The starting design is a 63-residue minibinder that lays two helices across strands and loops of the error-prone repair protein UmuD from Methyloglobulus sp. All structures and binding outcomes here are computed predictions, and none comes from an experiment.

The target, possibly a single domain of the protein: MKAEFFQPENTNPFKLPLFESKVPCGFPSPCEPHIKKRLNAHDYLVDQEDATYFVSVCGLSLVDMGILPGDIAVVNKALAMEAKIGNVVLAVIDGEFTLKILTLGEDGFPLLQVANQDMQPIQIKEGMDFQIWGVVTGIFRRL

The starting binder: SQREENEMRFRIALQQSFALFQSFQAIRRGAKGGDKEAEAELRRMKRRLKAMAKEILAIAALN

Computed backbone of the complex, before any changes:
């Protein structure tokens, strides 16, 4: 994967209104917008700014969990050594980046799972150069 | 709760298994062909990794 990495920058820390009530996507329901608190998107998505990178998603391996090509993944590099099973990780396999779900194979080697029924997971094998570069902690998309 | 305790046990076991895998990679990278002691150690680690994975996957309700 050819990746472009960006670091977050928030020079205007405005908080924007967050509606208290959820807005239905299906059948309309009675609700009145009520602003109870405010949210800054940068603060919501970025926990460790100095260790966080924005990475463009390409490919379809995670589409069934709602991660689409063109999304921006929020990757925390400081969490690489603390990655847990079930995390979406930015992995490096033989020098190439990939976004996958970290799971465990039956042989005890990592299994990089996909969320796409038409794609196959990557079983990490003895001869592969594998490392976790960072943990994906958020996703954002501009429509 | 019991679910939280099971999730803690699961996470600890996975961290230990992943740490063993990282040790395996380190030893494999340092080993030369024909180093029978390193090869024997790598075989033992692979067996332990497989045994740990079997227990971990059996404990967890994976979807």
């Amino acid at each position: 994967m050819k990746a472009e990495f960006f670091q977050p920058e928030n020079t205007n820390p405005f908080k924007l209104p967050l509606f208290e009530s959820k807005v239905p996507c299906g059948f309309p329901s009675p609700c009145e917008p009520h602003i109870k608190k405010r949210l800054n998107a940068h603060d919501y998505l970025v926990d460790q700014e100095d260790a966080t990178y924005f990475v463009s998603v390409c490919g379809l391996s995670l589409v069934d969990m709602g991660i689409l090509p063109g999304d921006i993944a929020v990757v925390n590099k400081a969490l690489a050594m603390e990655a847990k099973i079930g995390n979406v990780v930015l992995a490096v396999i033989d020098g190439e980046f990939t976004l996958k779900i970290l799971t465990l194979g039956e042989d005890g080697f990592p299994l990089l799972q996909v969320a796409n029924q038409d794609m196959q997971p990557i079983q990490i094998k003895e001869g592969m150069d594998f490392q976790i570069w960072g943990v994906v902690t958020g996703i954002f998309r501009r429509l | 709760s019991q679910r939280e305790e099971n999730e803690m046990r699961f996470r600890i076991a996975l961290q230990q298994s992943f740490a063993l895998f990282q040790s395996f990679q380190a030893i494999r990278r340092g080993a030369k062909g024909g180093d029978k002691e390193a090869e024997a150690e790598l075989r033992r680690m692979k067996r332990r990794l497989k045994a740990m994975a079997k227990e971990i996957l059996a404990i967890a309700a994976l979807n």

On helix 1, the binder's Phe21 and Phe24 meet a hydrophobic patch formed by the target's Phe109, Pro110 and Phe130, while Leu14 rests on the target's Ile85 and Leu104. Helix 2 follows the target from Leu104 to Phe109, passing the acidic Glu106 and Asp107. Salt bridges join binder Arg29 to target Asp129 and binder Lys46 to target Glu126.

Swapping Lys50 to Asn, on the binder's helix 2, is predicted to diminish binding. The lysine lies against the target's Asp107, which the shorter, neutral asparagine hardly reaches. Helix 1 gains some contact, but binder Ala53 and Leu57 leave target Glu106. Losing a positive charge beside an acidic loop may be the cost, and the starting sequence remains the working design.

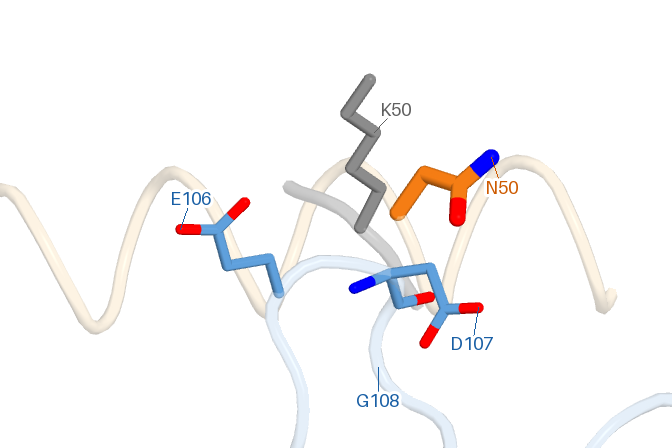
Lys50 to Asn beside target Glu106, Asp107 and Gly108, with the old side chain gray, the new one orange and target residues blue. Dashes in these pictures mark polar contacts in a single prediction; the text goes by what most predictions agree on, which may be fewer bonds.

Gln22 to Glu, on helix 1, is predicted to boost binding. The glutamine only grazes target Met81, and the glutamate has no lasting partner, so direct contacts do not explain the gain. Elsewhere, binder Gln25 settles against target Phe130, while Leu14 and Leu49 slip off the target's Leu104 and Gly108 respectively. Glu22 joins the working design.

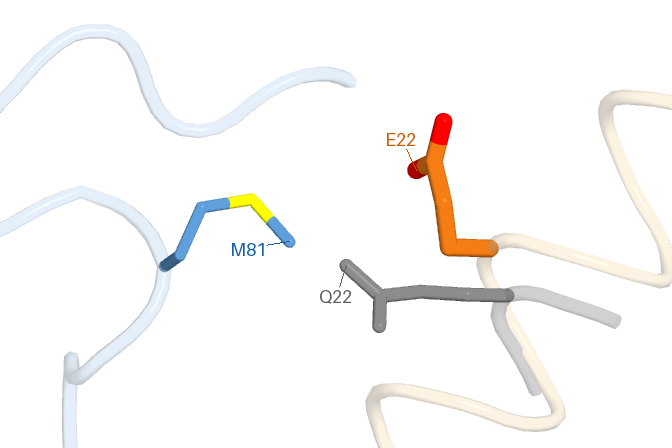
Gln22 to Glu, shown with the target's Met81.

With Leu49 changed to Glu on helix 2, predicted binding diminishes sharply. The leucine makes only light contact with target Asp107, Gly108 and Phe109, yet the variant cannot be placed reliably on the target. A carboxylate is plausibly unwelcome between an acidic residue and an aromatic ring. Leu49 stays.

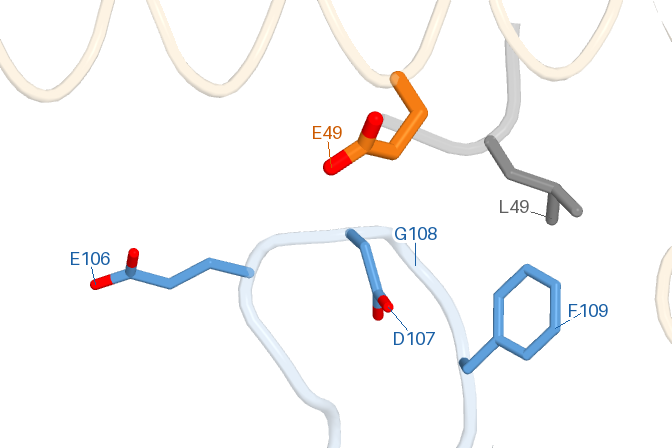
Leu49 to Glu, laid onto the earlier design's pose beside target Glu106 through Phe109.

A variant taking Ser17 to Tyr, on helix 1, boosts predicted binding. Where the small serine just brushes target Leu104 and Gly108, tyrosine presses against both and hydrogen-bonds to the Gly108 backbone. Its ring probably fills space that serine leaves open. Binder Phe18 also meets target Ile132, and Ala53 and Leu57 trade target Glu106 for Gly108 and Leu104 respectively, though Gln25 loses its packing against target Phe130. Tyr17 is carried forward.

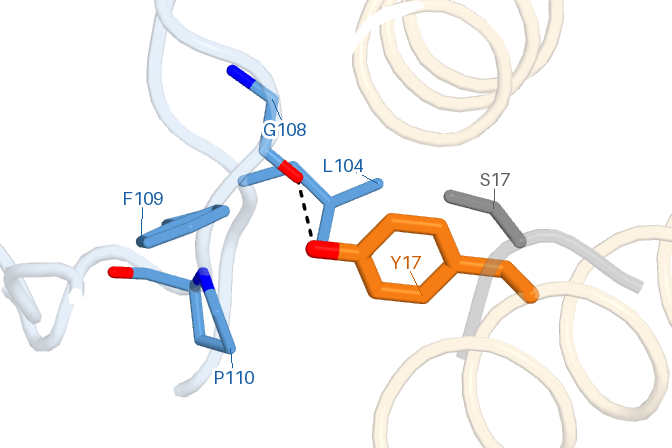
Ser17 to Tyr among the target's Leu104, Gly108, Phe109 and Pro110.

Ala19 to Arg leaves predicted binding about where it was. Neither side chain at this helix 1 position holds a contact with the target, so the added length and charge appear to have nothing to act on. The working design keeps alanine.

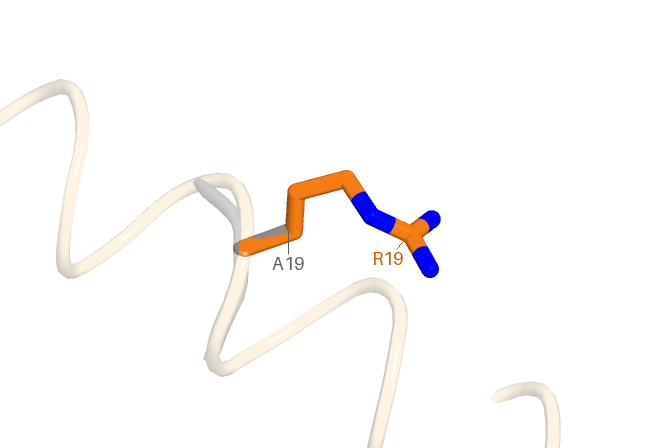
Ala19 to Arg, with no target residue near enough to draw.

The helix 1 swap of Gln25 to Glu is expected to diminish binding greatly. In the working design, the glutamine hydrogen-bonds to the backbone of target Phe130, whereas the variant has no dependable bound arrangement. Glutamate has nearly the same shape but cannot donate a hydrogen bond, and it brings negative charge toward target Glu126 and Asp129. Either could account for the loss, and Gln25 is retained.

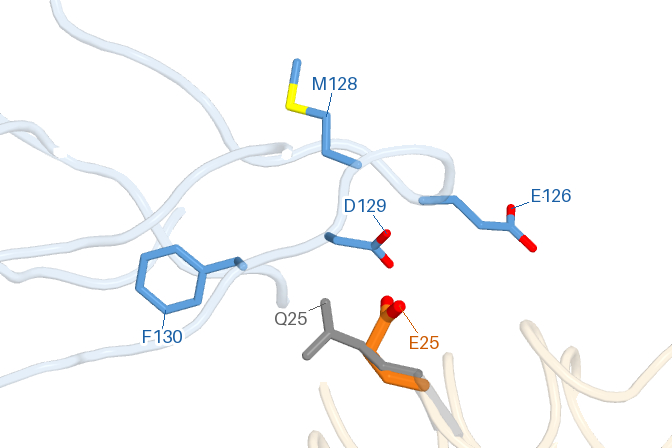
Gln25 to Glu, superimposed on the earlier design's pose with target Glu126, Met128, Asp129 and Phe130.

Modelled binding diminishes when helix 2 carries Lys50 to Phe. The ring spreads over target Glu106, Asp107 and Gly108, where lysine lies against Asp107 alone. Broader contact apparently does not make up for the missing positive charge, a reading that also fits the asparagine variant. The swap is dropped.

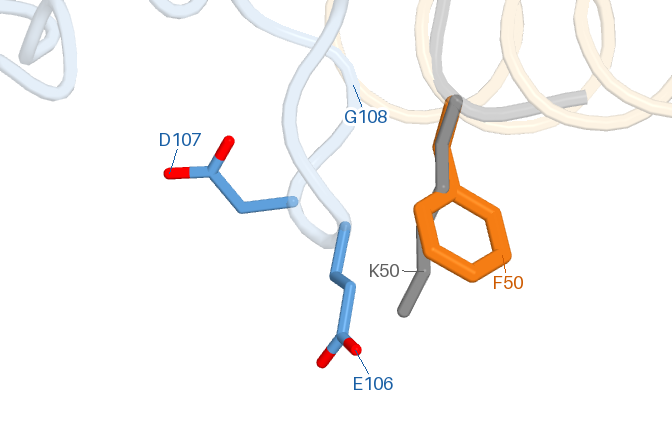
Lys50 to Phe next to the target's Glu106, Asp107 and Gly108.

Changing Arg29 to Met, on helix 1, is predicted to diminish binding. The arginine's salt bridge with target Asp129 gives way to a glancing contact. Methionine is long and flexible but offers a carboxylate no countercharge, which likely explains the result. Arg29 remains.

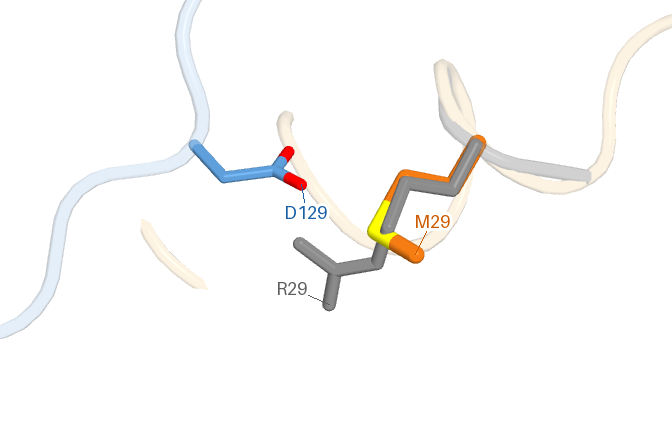
Arg29 to Met, shown with the target's Asp129.

Leu49 to Gln, on helix 2, diminishes computed binding by a large margin. The leucine now sits against target Phe109, and with glutamine no trustworthy placement of the binder emerges. Since a neutral amide fails as glutamate does, charge alone is an unlikely explanation. The position seems to need a hydrophobic side chain, and it keeps its leucine.

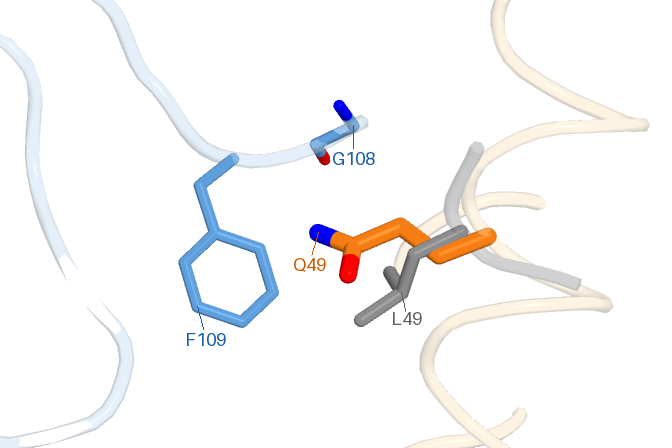
Leu49 to Gln, overlaid on the earlier design's pose near target Gly108 and Phe109.

Swapping Lys50 to Arg makes little difference to predicted binding. Arginine preserves the contact with target Asp107, reaches Gly108 and hydrogen-bonds to the Glu106 backbone. Taken with the asparagine and phenylalanine variants, this suggests that the loop responds to positive charge more than to extra contacts. The working design stays with lysine.

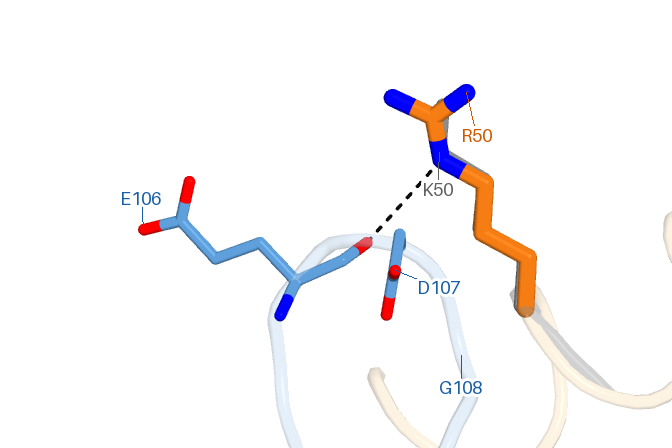
Lys50 to Arg alongside target Glu106, Asp107 and Gly108.

For Lys46 to Met, on helix 2, the prediction is diminished binding. Methionine still lies against target Phe109 and Glu126, but the salt bridge to Glu126 is gone. Because the packing survives, the swap points fairly cleanly to the value of lysine's charged tip. Lys46 is kept.

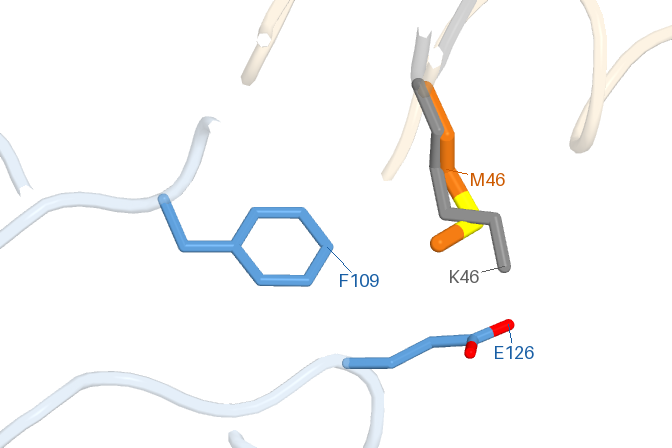
Lys46 to Met with the target's Phe109 and Glu126.

Predicted binding holds roughly steady with Phe18 to Tyr on helix 1. The ring stays on target Ile132 but exchanges Leu102 for Met81 and Ala83, adding a hydrogen bond to the Ala83 backbone. Meanwhile, binder Leu14 loses its contact with target Lys84. The gains and losses may simply cancel, and the swap is not adopted.

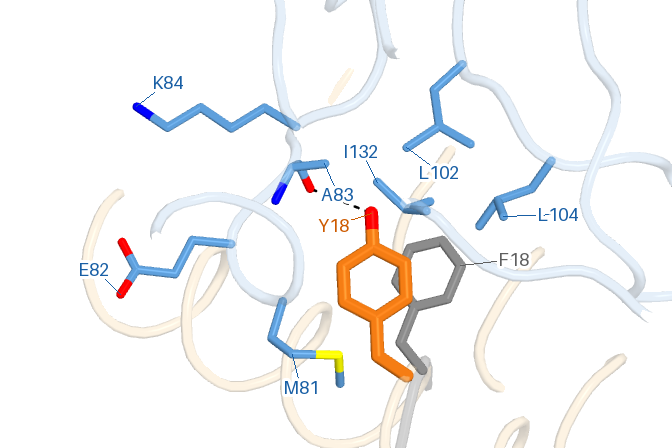
Phe18 to Tyr amid target residues including Met81, Ala83, Leu102 and Ile132.

Leu14 to Ile, also on helix 1, is predicted to leave binding essentially unchanged. Leucine touches target Lys84 and Ile85, while isoleucine keeps only Ile85, and binder Lys50 picks up target Gly108. Either aliphatic shape seems adequate for covering Ile85. Leu14 stays in place.

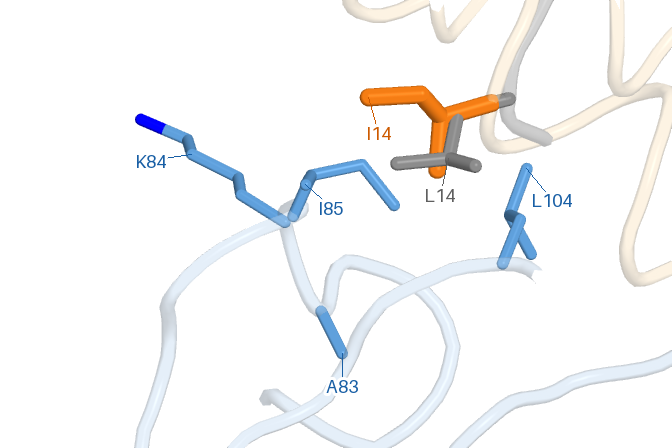
Leu14 to Ile near target Ala83, Lys84, Ile85 and Leu104.

Taking Tyr17 to Asp is predicted to diminish binding severely. Aspartate only skims target Leu104 and Gly108, and the hydrogen bond to the Gly108 backbone disappears. Binder Ala53 and Leu57 also lose their hold on Gly108 and Leu104, although Leu49 gains contact with Gly108. A short, charged side chain seems poorly suited to this largely nonpolar spot, so Tyr17 remains.

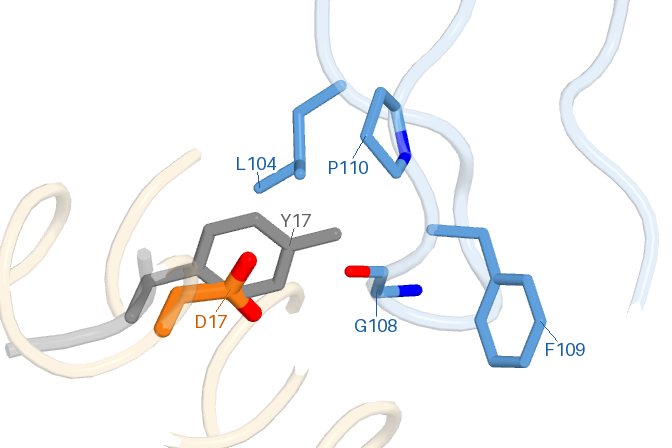
Tyr17 to Asp, drawn with target Leu104, Gly108, Phe109 and Pro110.

Phe10 to Glu, early in helix 1, gives a predicted boost to binding. Glutamate lies against target Ile85 as the ring does and adds a hydrogen bond to its backbone, plausibly satisfying a polar group that phenylalanine cannot. Binder Phe18 gains target Phe130, and Leu57 gains Ile85. Farther off, binder Arg28 gives up backbone hydrogen bonds to target Glu126 and Met128 and contact with Gly127, forming a salt bridge with Glu126 instead. These shifts may contribute too. Glu10 enters the working design.

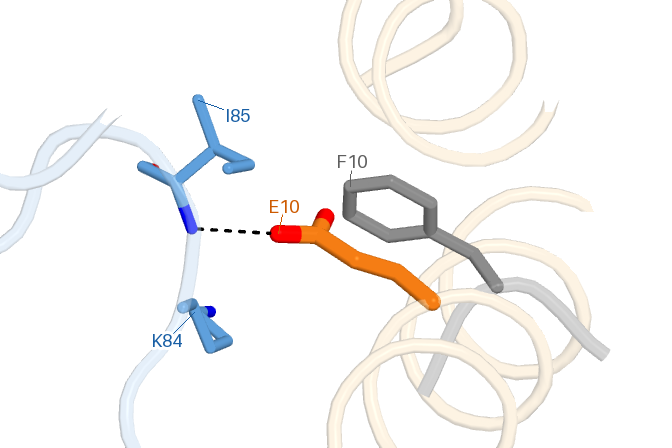
Phe10 to Glu beside the target's Lys84 and Ile85.

Ala53 to Met, on helix 2, is expected to diminish binding. Alanine fits against target Leu104 and Gly108. Methionine extends that contact to Gly105 and Phe109, and binder Leu49 gains Gly108. The added contacts do not explain the loss, though a bulky side chain may crowd a place where the helix runs close to the target. Ala53 is retained.

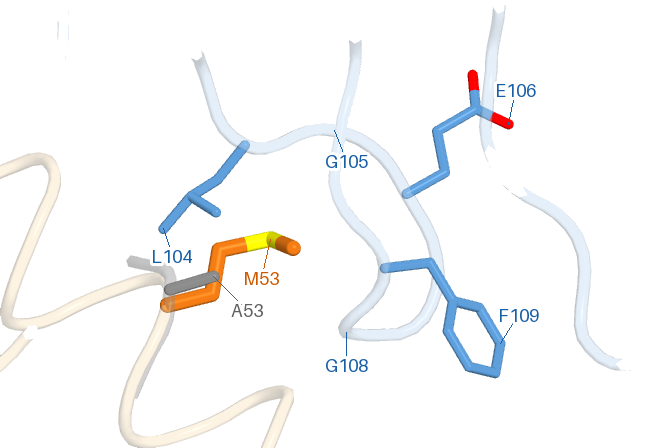
Ala53 to Met with target Leu104, Gly105, Glu106, Gly108 and Phe109.

The best design overall combines Gln22 to Glu, Ser17 to Tyr and Phe10 to Glu. It is predicted to bind far better than the start, and its interface is modelled with confidence.

Its sequence: SQREENEMRERIALQQYFALFESFQAIRRGAKGGDKEAEAELRRMKRRLKAMAKEILAIAALN

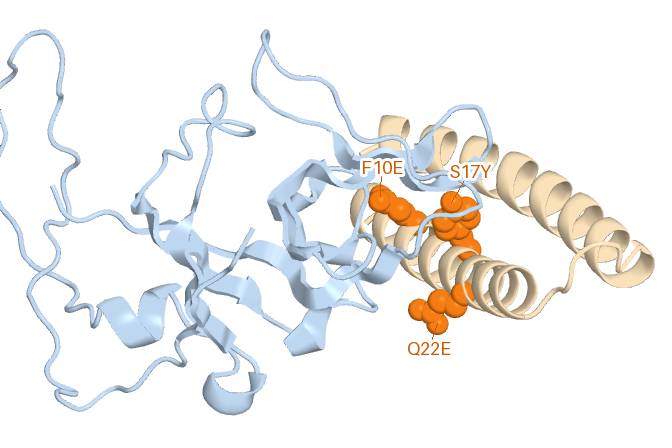
The whole final complex, with the target pale blue, the binder pale orange and side chains that differ from the start as orange spheres.

Against this target, the predictions favor a hydrophobic center. The binder's Phe18, Phe21 and Phe24 together cover target Leu102, Phe109, Pro110, Phe130 and Ile132, while Leu14, Ile56, Leu57 and Ala60 gather around target Ile85. Position 17 does best with tyrosine, which supplies both a ring against target Leu104 and a hydrogen bond to Gly108. Position 49 appears to need a hydrophobic residue, and position 53 a small one.

Around that center, the predictions favor polar partners for the target's backbone, with Glu10 at target Ile85 and Gln25 at target Phe130. They also favor positive side chains at binder positions 29, 46 and 50, facing target Asp129, Glu126 and Asp107 respectively. Glu22 helps for no evident structural reason, position 19 accepts arginine, and positions 14 and 18 tolerate conservative swaps. The changes to avoid are acidic residues at 17, 25 or 49, even a neutral polar residue at 49, added bulk at 53, and removal of the positive charges that face the target's acidic loops.